# A Helical Minibinder Against a Pentatricopeptide Repeat Protein

The target, a pentatricopeptide repeat-containing protein from Pentapetalae: MYESLIRCCEESELLAEASHIFTEMRFCGVEPSECVLKCMISVYCKMGFPETAHCLINQAESKGFLLNNHVVYVDVIAAYGKVKLWQKAESVVRNVRQRSNVDRKIWNALIQAYAASGCYE

The starting minibinder: SAYIEELKLMIRNMRRVYGYMEERLREAQAAGGSPEILEEIADLKAHLARLQGVIDRVKAQLAEAERAS

The site was a largely helical surface built around the target's Trp86, Trp107, Ile111 and Tyr114. The binder's first helix lay across the aromatic rings, while its second ran from a salt bridge with target Arg104 to the backbone of target Gly118. The binder had 69 residues, so every higher number below belongs to the target.

All structures and effects described here were predicted by computation, and none was tested experimentally. Each candidate was made from the current lead, initially the starting design.

## The second helix and its neighbors

With the current lead as the baseline, Glu39 to Gln left predicted affinity about level. Neither side chain touched the target steadily, so removing the charge apparently mattered little. Glu39 stayed.

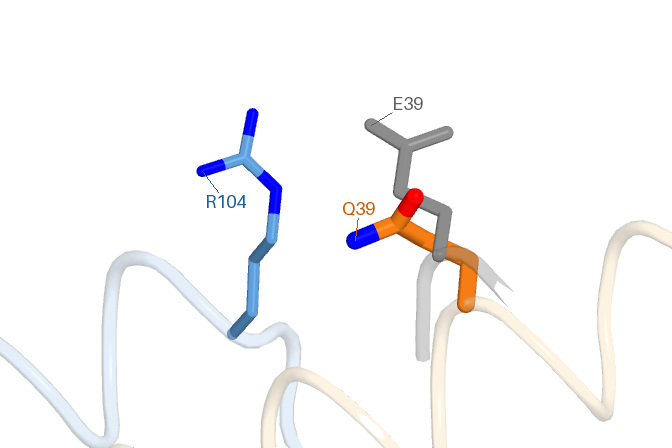
Glu39 to Gln with target Arg104; the old side chain is gray, the new one orange and the target blue. Throughout, dashed lines are the polar contacts of just the one model drawn; the text follows the consensus of the predictions, so the two can differ.

Taken on its own, Gln61 to Leu appeared to disfavor modelled binding strongly. Glutamine had hydrogen-bonded to the backbone of target Gly118, which a leucine side chain cannot do. That loss was a plausible cause, although the candidate could not be placed reliably on the target.

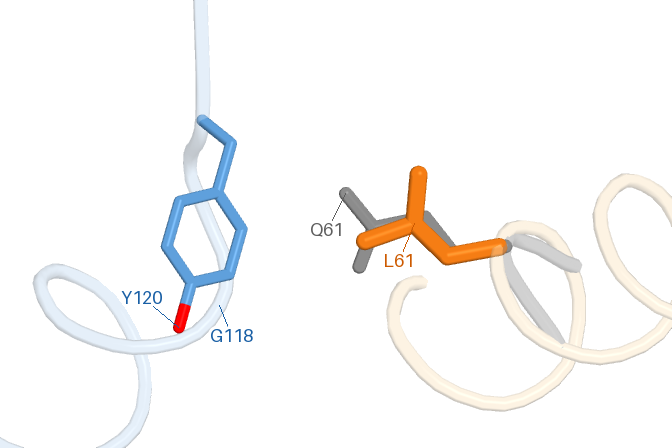
Gln61 to Leu, laid onto the earlier pose, with target Gly118 and Tyr120.

The candidate combining Leu9 to Phe, Met10 to Gln, Glu39 to Asp and Leu51 to Tyr was predicted to bind far less avidly than the current lead. Leu9 and Met10 had rested against target Trp86, and Leu51 against Ile111 and Tyr114. Added bulk or polarity may have spoiled this hydrophobic fit, but no dependable complex emerged and no single substitution could be blamed.

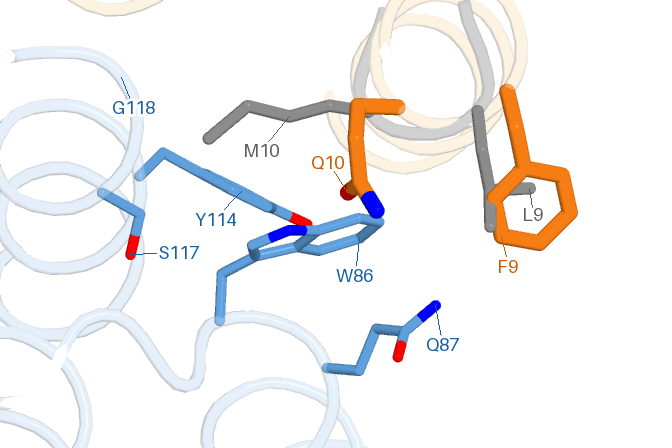
Met10 to Gln and Leu9 to Phe, laid onto the earlier pose, with target Trp86 and Tyr114.

Relative to the current lead, Tyr20 to Leu with Gln61 to Arg raised predicted affinity. Leu20 kept contact with target Arg97 but gave up Trp107. Arg61 hydrogen-bonded to the backbone of target Cys119 instead of Gly118 and lay against Glu121, an acidic neighbor suited to its charge. Binder Val17, Arg57 and Val58 also gained contacts. The substitutions were not assessed separately, and both entered the new lead.

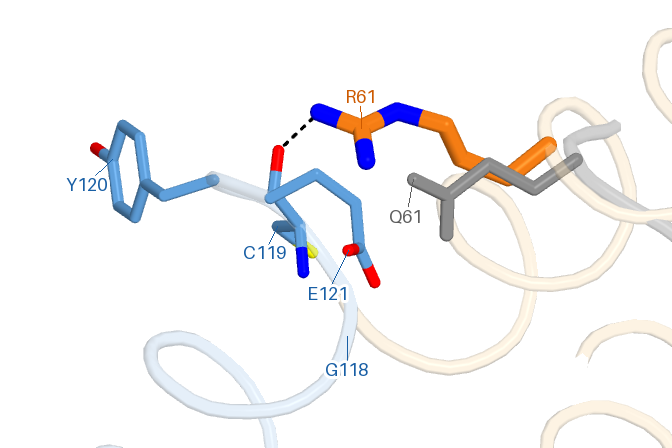
Gln61 to Arg with target Gly118, Cys119, Tyr120 and Glu121.

## Around target Trp86

By itself, Glu6 to Lys appeared to disfavor binding in the model. Glutamate had accepted a hydrogen bond from target Trp86; lysine, unable to accept one, only grazed the ring. The lead's salt bridge from Glu39 to target Arg104 and Arg61's backbone bond also disappeared.

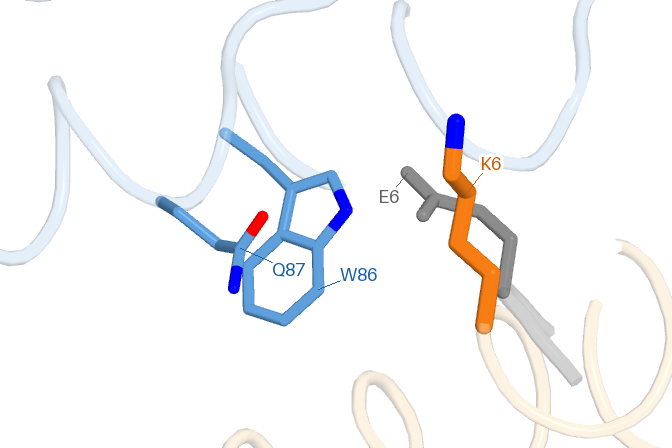
Glu6 to Lys with target Trp86 and Gln87.

The candidate carrying Met10 to Leu, His47 to Leu, Leu51 to Met and Val54 to Ile was expected to bind less avidly than the current lead. Most packing survived, but Leu47 could not reproduce histidine's hydrogen bond to the target's Arg104 backbone, and Ile54 lost Tyr114. Binder Asn13 also lost its bond to target Glu90, which paired with Arg16. The cost could not be traced to one substitution.

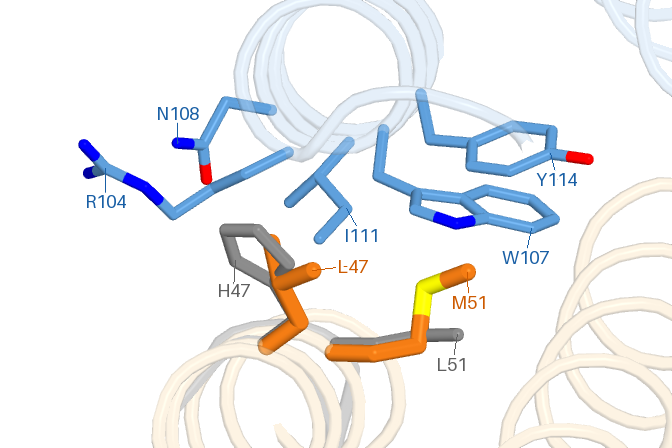
His47 to Leu and Leu51 to Met with target Arg104, Trp107, Ile111 and Tyr114.

Against the current lead, Met10 to Val sharply lowered predicted affinity. Methionine had stretched between target Trp86, Ser117 and Gly118. Short, beta-branched valine probably could not fill that space, though no trustworthy bound structure was available to confirm this.

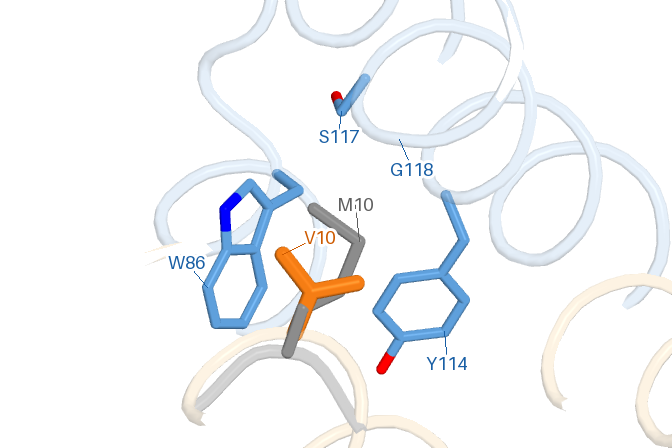
Met10 to Val, laid onto the earlier pose, with target Trp86, Ser117 and Gly118.

Taken alone, Asn13 to Tyr appeared highly unfavorable to modelled binding. Tyrosine still touched target Trp86 and Glu90 but lacked asparagine's hydrogen bond to the latter. Binder Leu51 also left Tyr114, and Arg61 lost its bond to Cys119, suggesting that the large ring disturbed the wider fit.

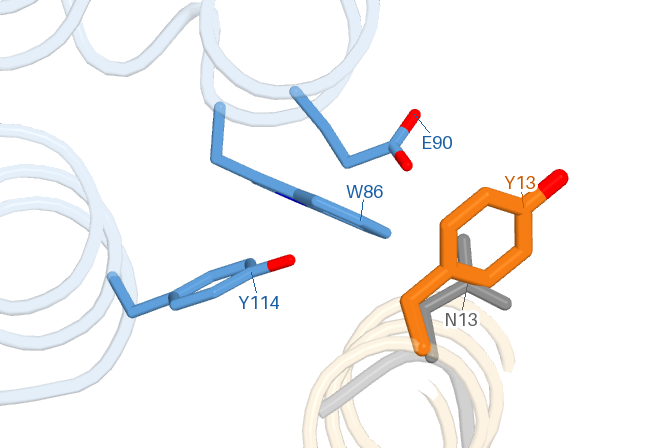
Asn13 to Tyr with target Trp86, Glu90 and Tyr114.

The candidate pairing Met10 to Phe with Asn13 to Arg was predicted to bind far less avidly than the current lead. Both original residues had leaned on target Trp86. Their larger replacements may have crowded it, but the bound arrangement remained uncertain.

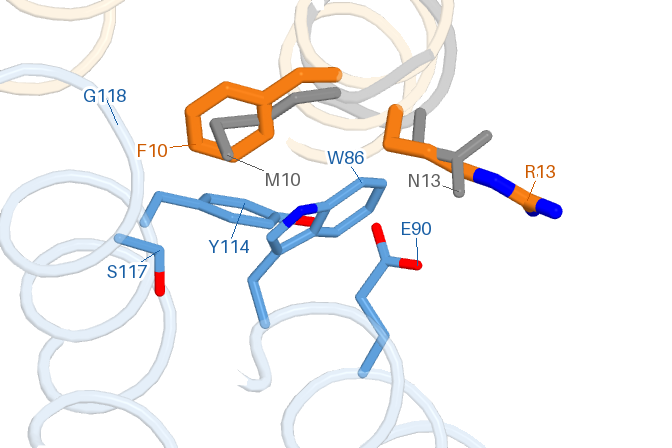
Met10 to Phe and Asn13 to Arg, laid onto the earlier pose, with target Trp86 and Glu90.

## Arginines of the second helix

With the current lead as the baseline, Arg61 to His lowered computed affinity. Histidine merely brushed target Gly118, giving up the bond to Cys119 and the contact with Glu121. Shorter and mostly uncharged, it seemed poorly suited to reaching this loop.

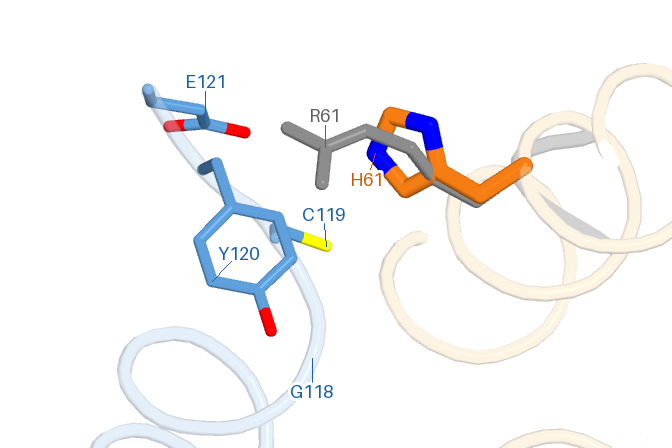
Arg61 to His with target Gly118, Cys119 and Glu121.

On its own, Arg50 to Gln appeared to weaken predicted binding. Arginine had hydrogen-bonded to target Asn108 and rested on Ile111. Glutamine scarcely reached either, presumably for lack of length.

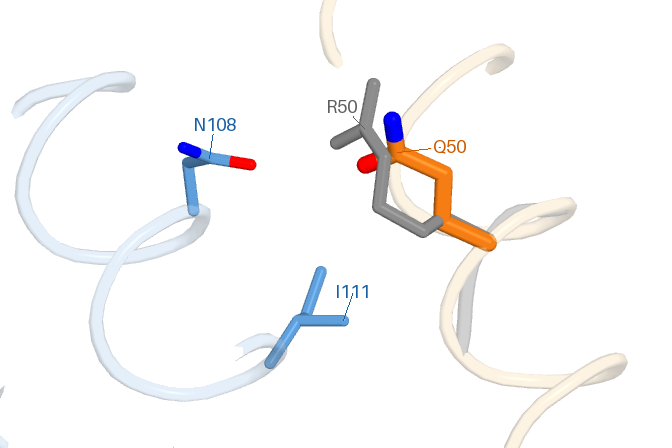
Arg50 to Gln with target Asn108 and Ile111.

## Target Tyr114 and the nearby loop

The Val17 to Thr candidate was predicted to bind more avidly than the current lead, and replaced it. Valine had contacted target Trp107 and Leu110. Threonine kept Trp107, left Leu110 and hydrogen-bonded to Tyr114. Its advantage probably lay in preserving valine's shape while offering the tyrosine a polar partner.

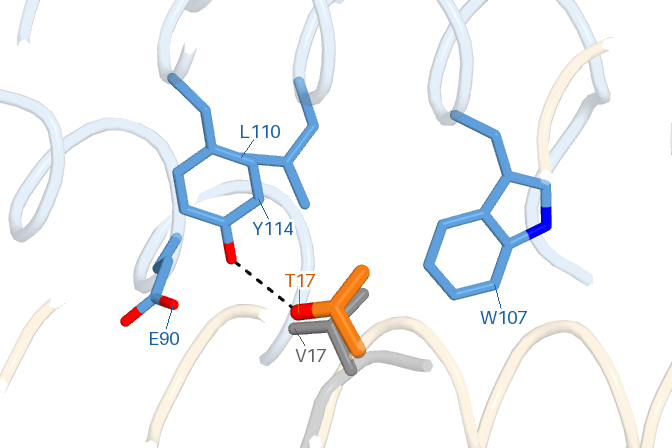
Val17 to Thr with target Trp107, Leu110 and Tyr114.

Against this lead, Tyr3 to Arg, Met10 to Leu, His47 to Asn and Arg50 to Gln together raised predicted affinity. Where Tyr3 had made no lasting contact, Arg3 hydrogen-bonded to the backbones of target Ser117 and Tyr120 and lay against Tyr120. Leu10 exchanged Gly118 for Tyr114, while binder Leu7 took up Gly118. Asn47 and Gln50 both touched target Ile111, though histidine's bond to Arg104 was lost, as was Asn13's to Glu90.

All four substitutions were carried forward. Since Arg50 to Gln had been unfavorable alone, Arg3's new bonds may have outweighed a cost, but their contribution was not isolated.

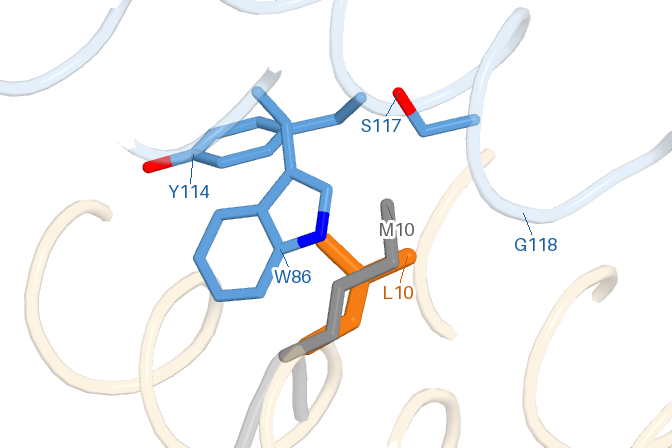
Met10 to Leu with target Trp86, Tyr114, Ser117 and Gly118.

Taken as a group, Arg3 to Asn, Glu6 to Asp, Met21 to Asn and Arg61 to Lys appeared to disfavor modelled binding. Asp6 and Asn21 made much the same contacts as their predecessors. Asn3, however, disengaged from the target, and Lys61 only skimmed Gly118 and Cys119. Losing the arginines' backbone bonds was the likeliest explanation; lysine's positive charge had not been enough to preserve the bond here.

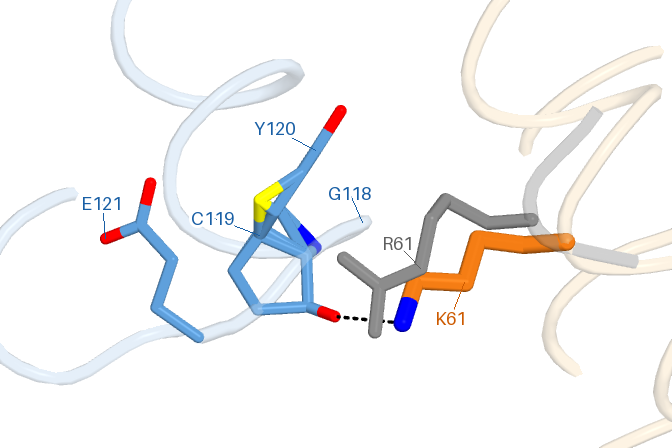
Arg61 to Lys with target Gly118, Cys119 and Glu121.

## Along the first helix

The Leu10 to Met candidate was expected to bind about as well as the current lead. Methionine traded target Tyr114 for Gly118, which binder Leu7 released, and Asn13 regained its bond to Glu90. These shifts apparently balanced, and Leu10 stayed.

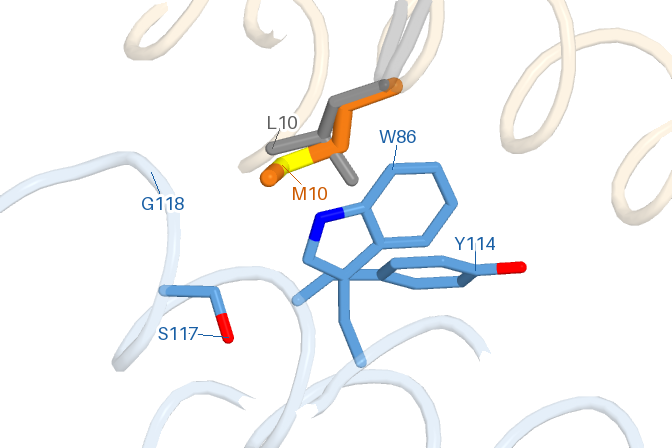
Leu10 to Met with target Trp86, Tyr114 and Gly118.

Compared with the current lead, Asn13 to Gln kept predicted affinity at baseline. The longer amide retained target Trp86 and Glu90 and also reached Tyr114, without evident benefit. Asn13 was kept.

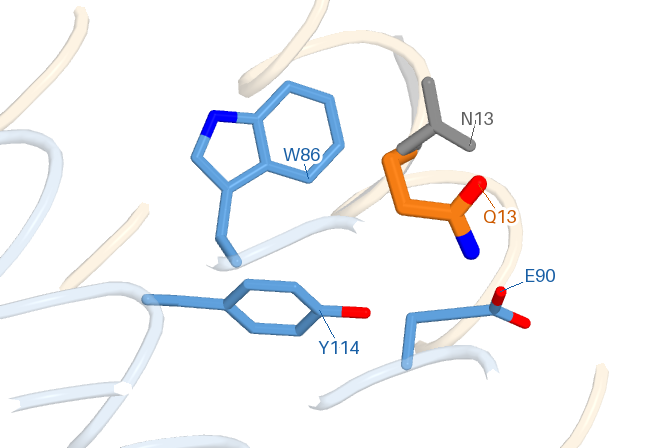
Asn13 to Gln with target Trp86, Glu90 and Tyr114.

Taken together, Arg3 to Lys, Thr17 to Ala, Leu20 to Met and Gln50 to Arg appeared to disfavor computed binding. Met20 and Arg50 preserved contacts with target Arg97 and Ile111, respectively. Lys3 no longer held the target, and Ala17 lost both Trp107 and the hydrogen bond to Tyr114. Either change could have contributed to the decline.

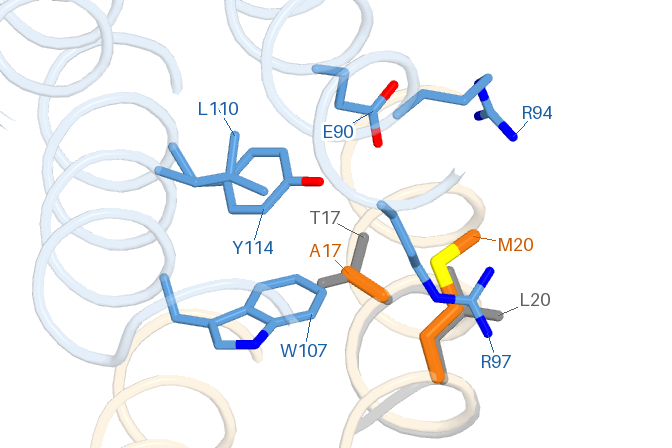
Thr17 to Ala and Leu20 to Met with target Arg97, Trp107 and Tyr114.

## The interface as a whole

The best design overall carried Tyr3 to Arg, Met10 to Leu, Val17 to Thr, Tyr20 to Leu, His47 to Asn, Arg50 to Gln and Gln61 to Arg. Its complex was modelled with confidence, and its predicted binding far surpassed that of the starting design.

Its sequence: SARIEELKLLIRNMRRTYGLMEERLREAQAAGGSPEILEEIADLKANLAQLQGVIDRVKARLAEAERAS

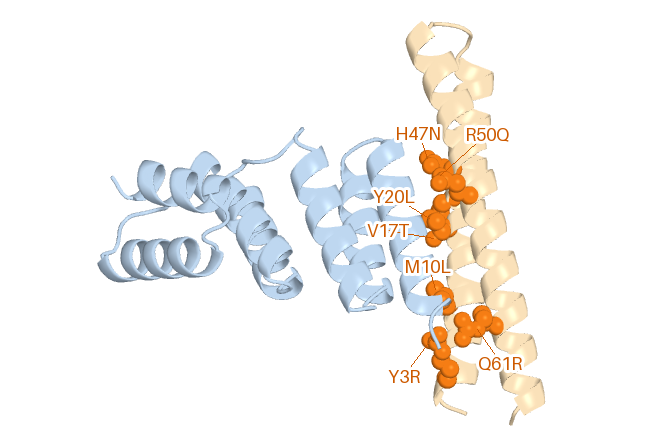
The final complex, with the target pale blue, the binder pale orange and side chains that differ from the start as orange spheres.

The predictions favored a hydrophobic center with well-placed hydrogen bonds. Binder position 10 suited leucine or methionine against target Trp86, position 13 a modest amide, and position 17 threonine, whose hydroxyl could engage Tyr114. Binder Leu9, Met14, Met21, Leu51 and Val54 completed the nonpolar face, and Asp43 paired with target Arg104, though none was varied alone. At the target's Ser117 to Glu121 stretch, the favored designs placed arginines at binder positions 3 and 61 to bond with the backbone, with the evidence for position 3 coming only from combined substitutions.

The predictions argued against lysine at binder position 6, valine at 10, tyrosine at 13, and leucine or histidine at 61. Glutamine at 50, although present in the best design, was also disfavored when introduced alone.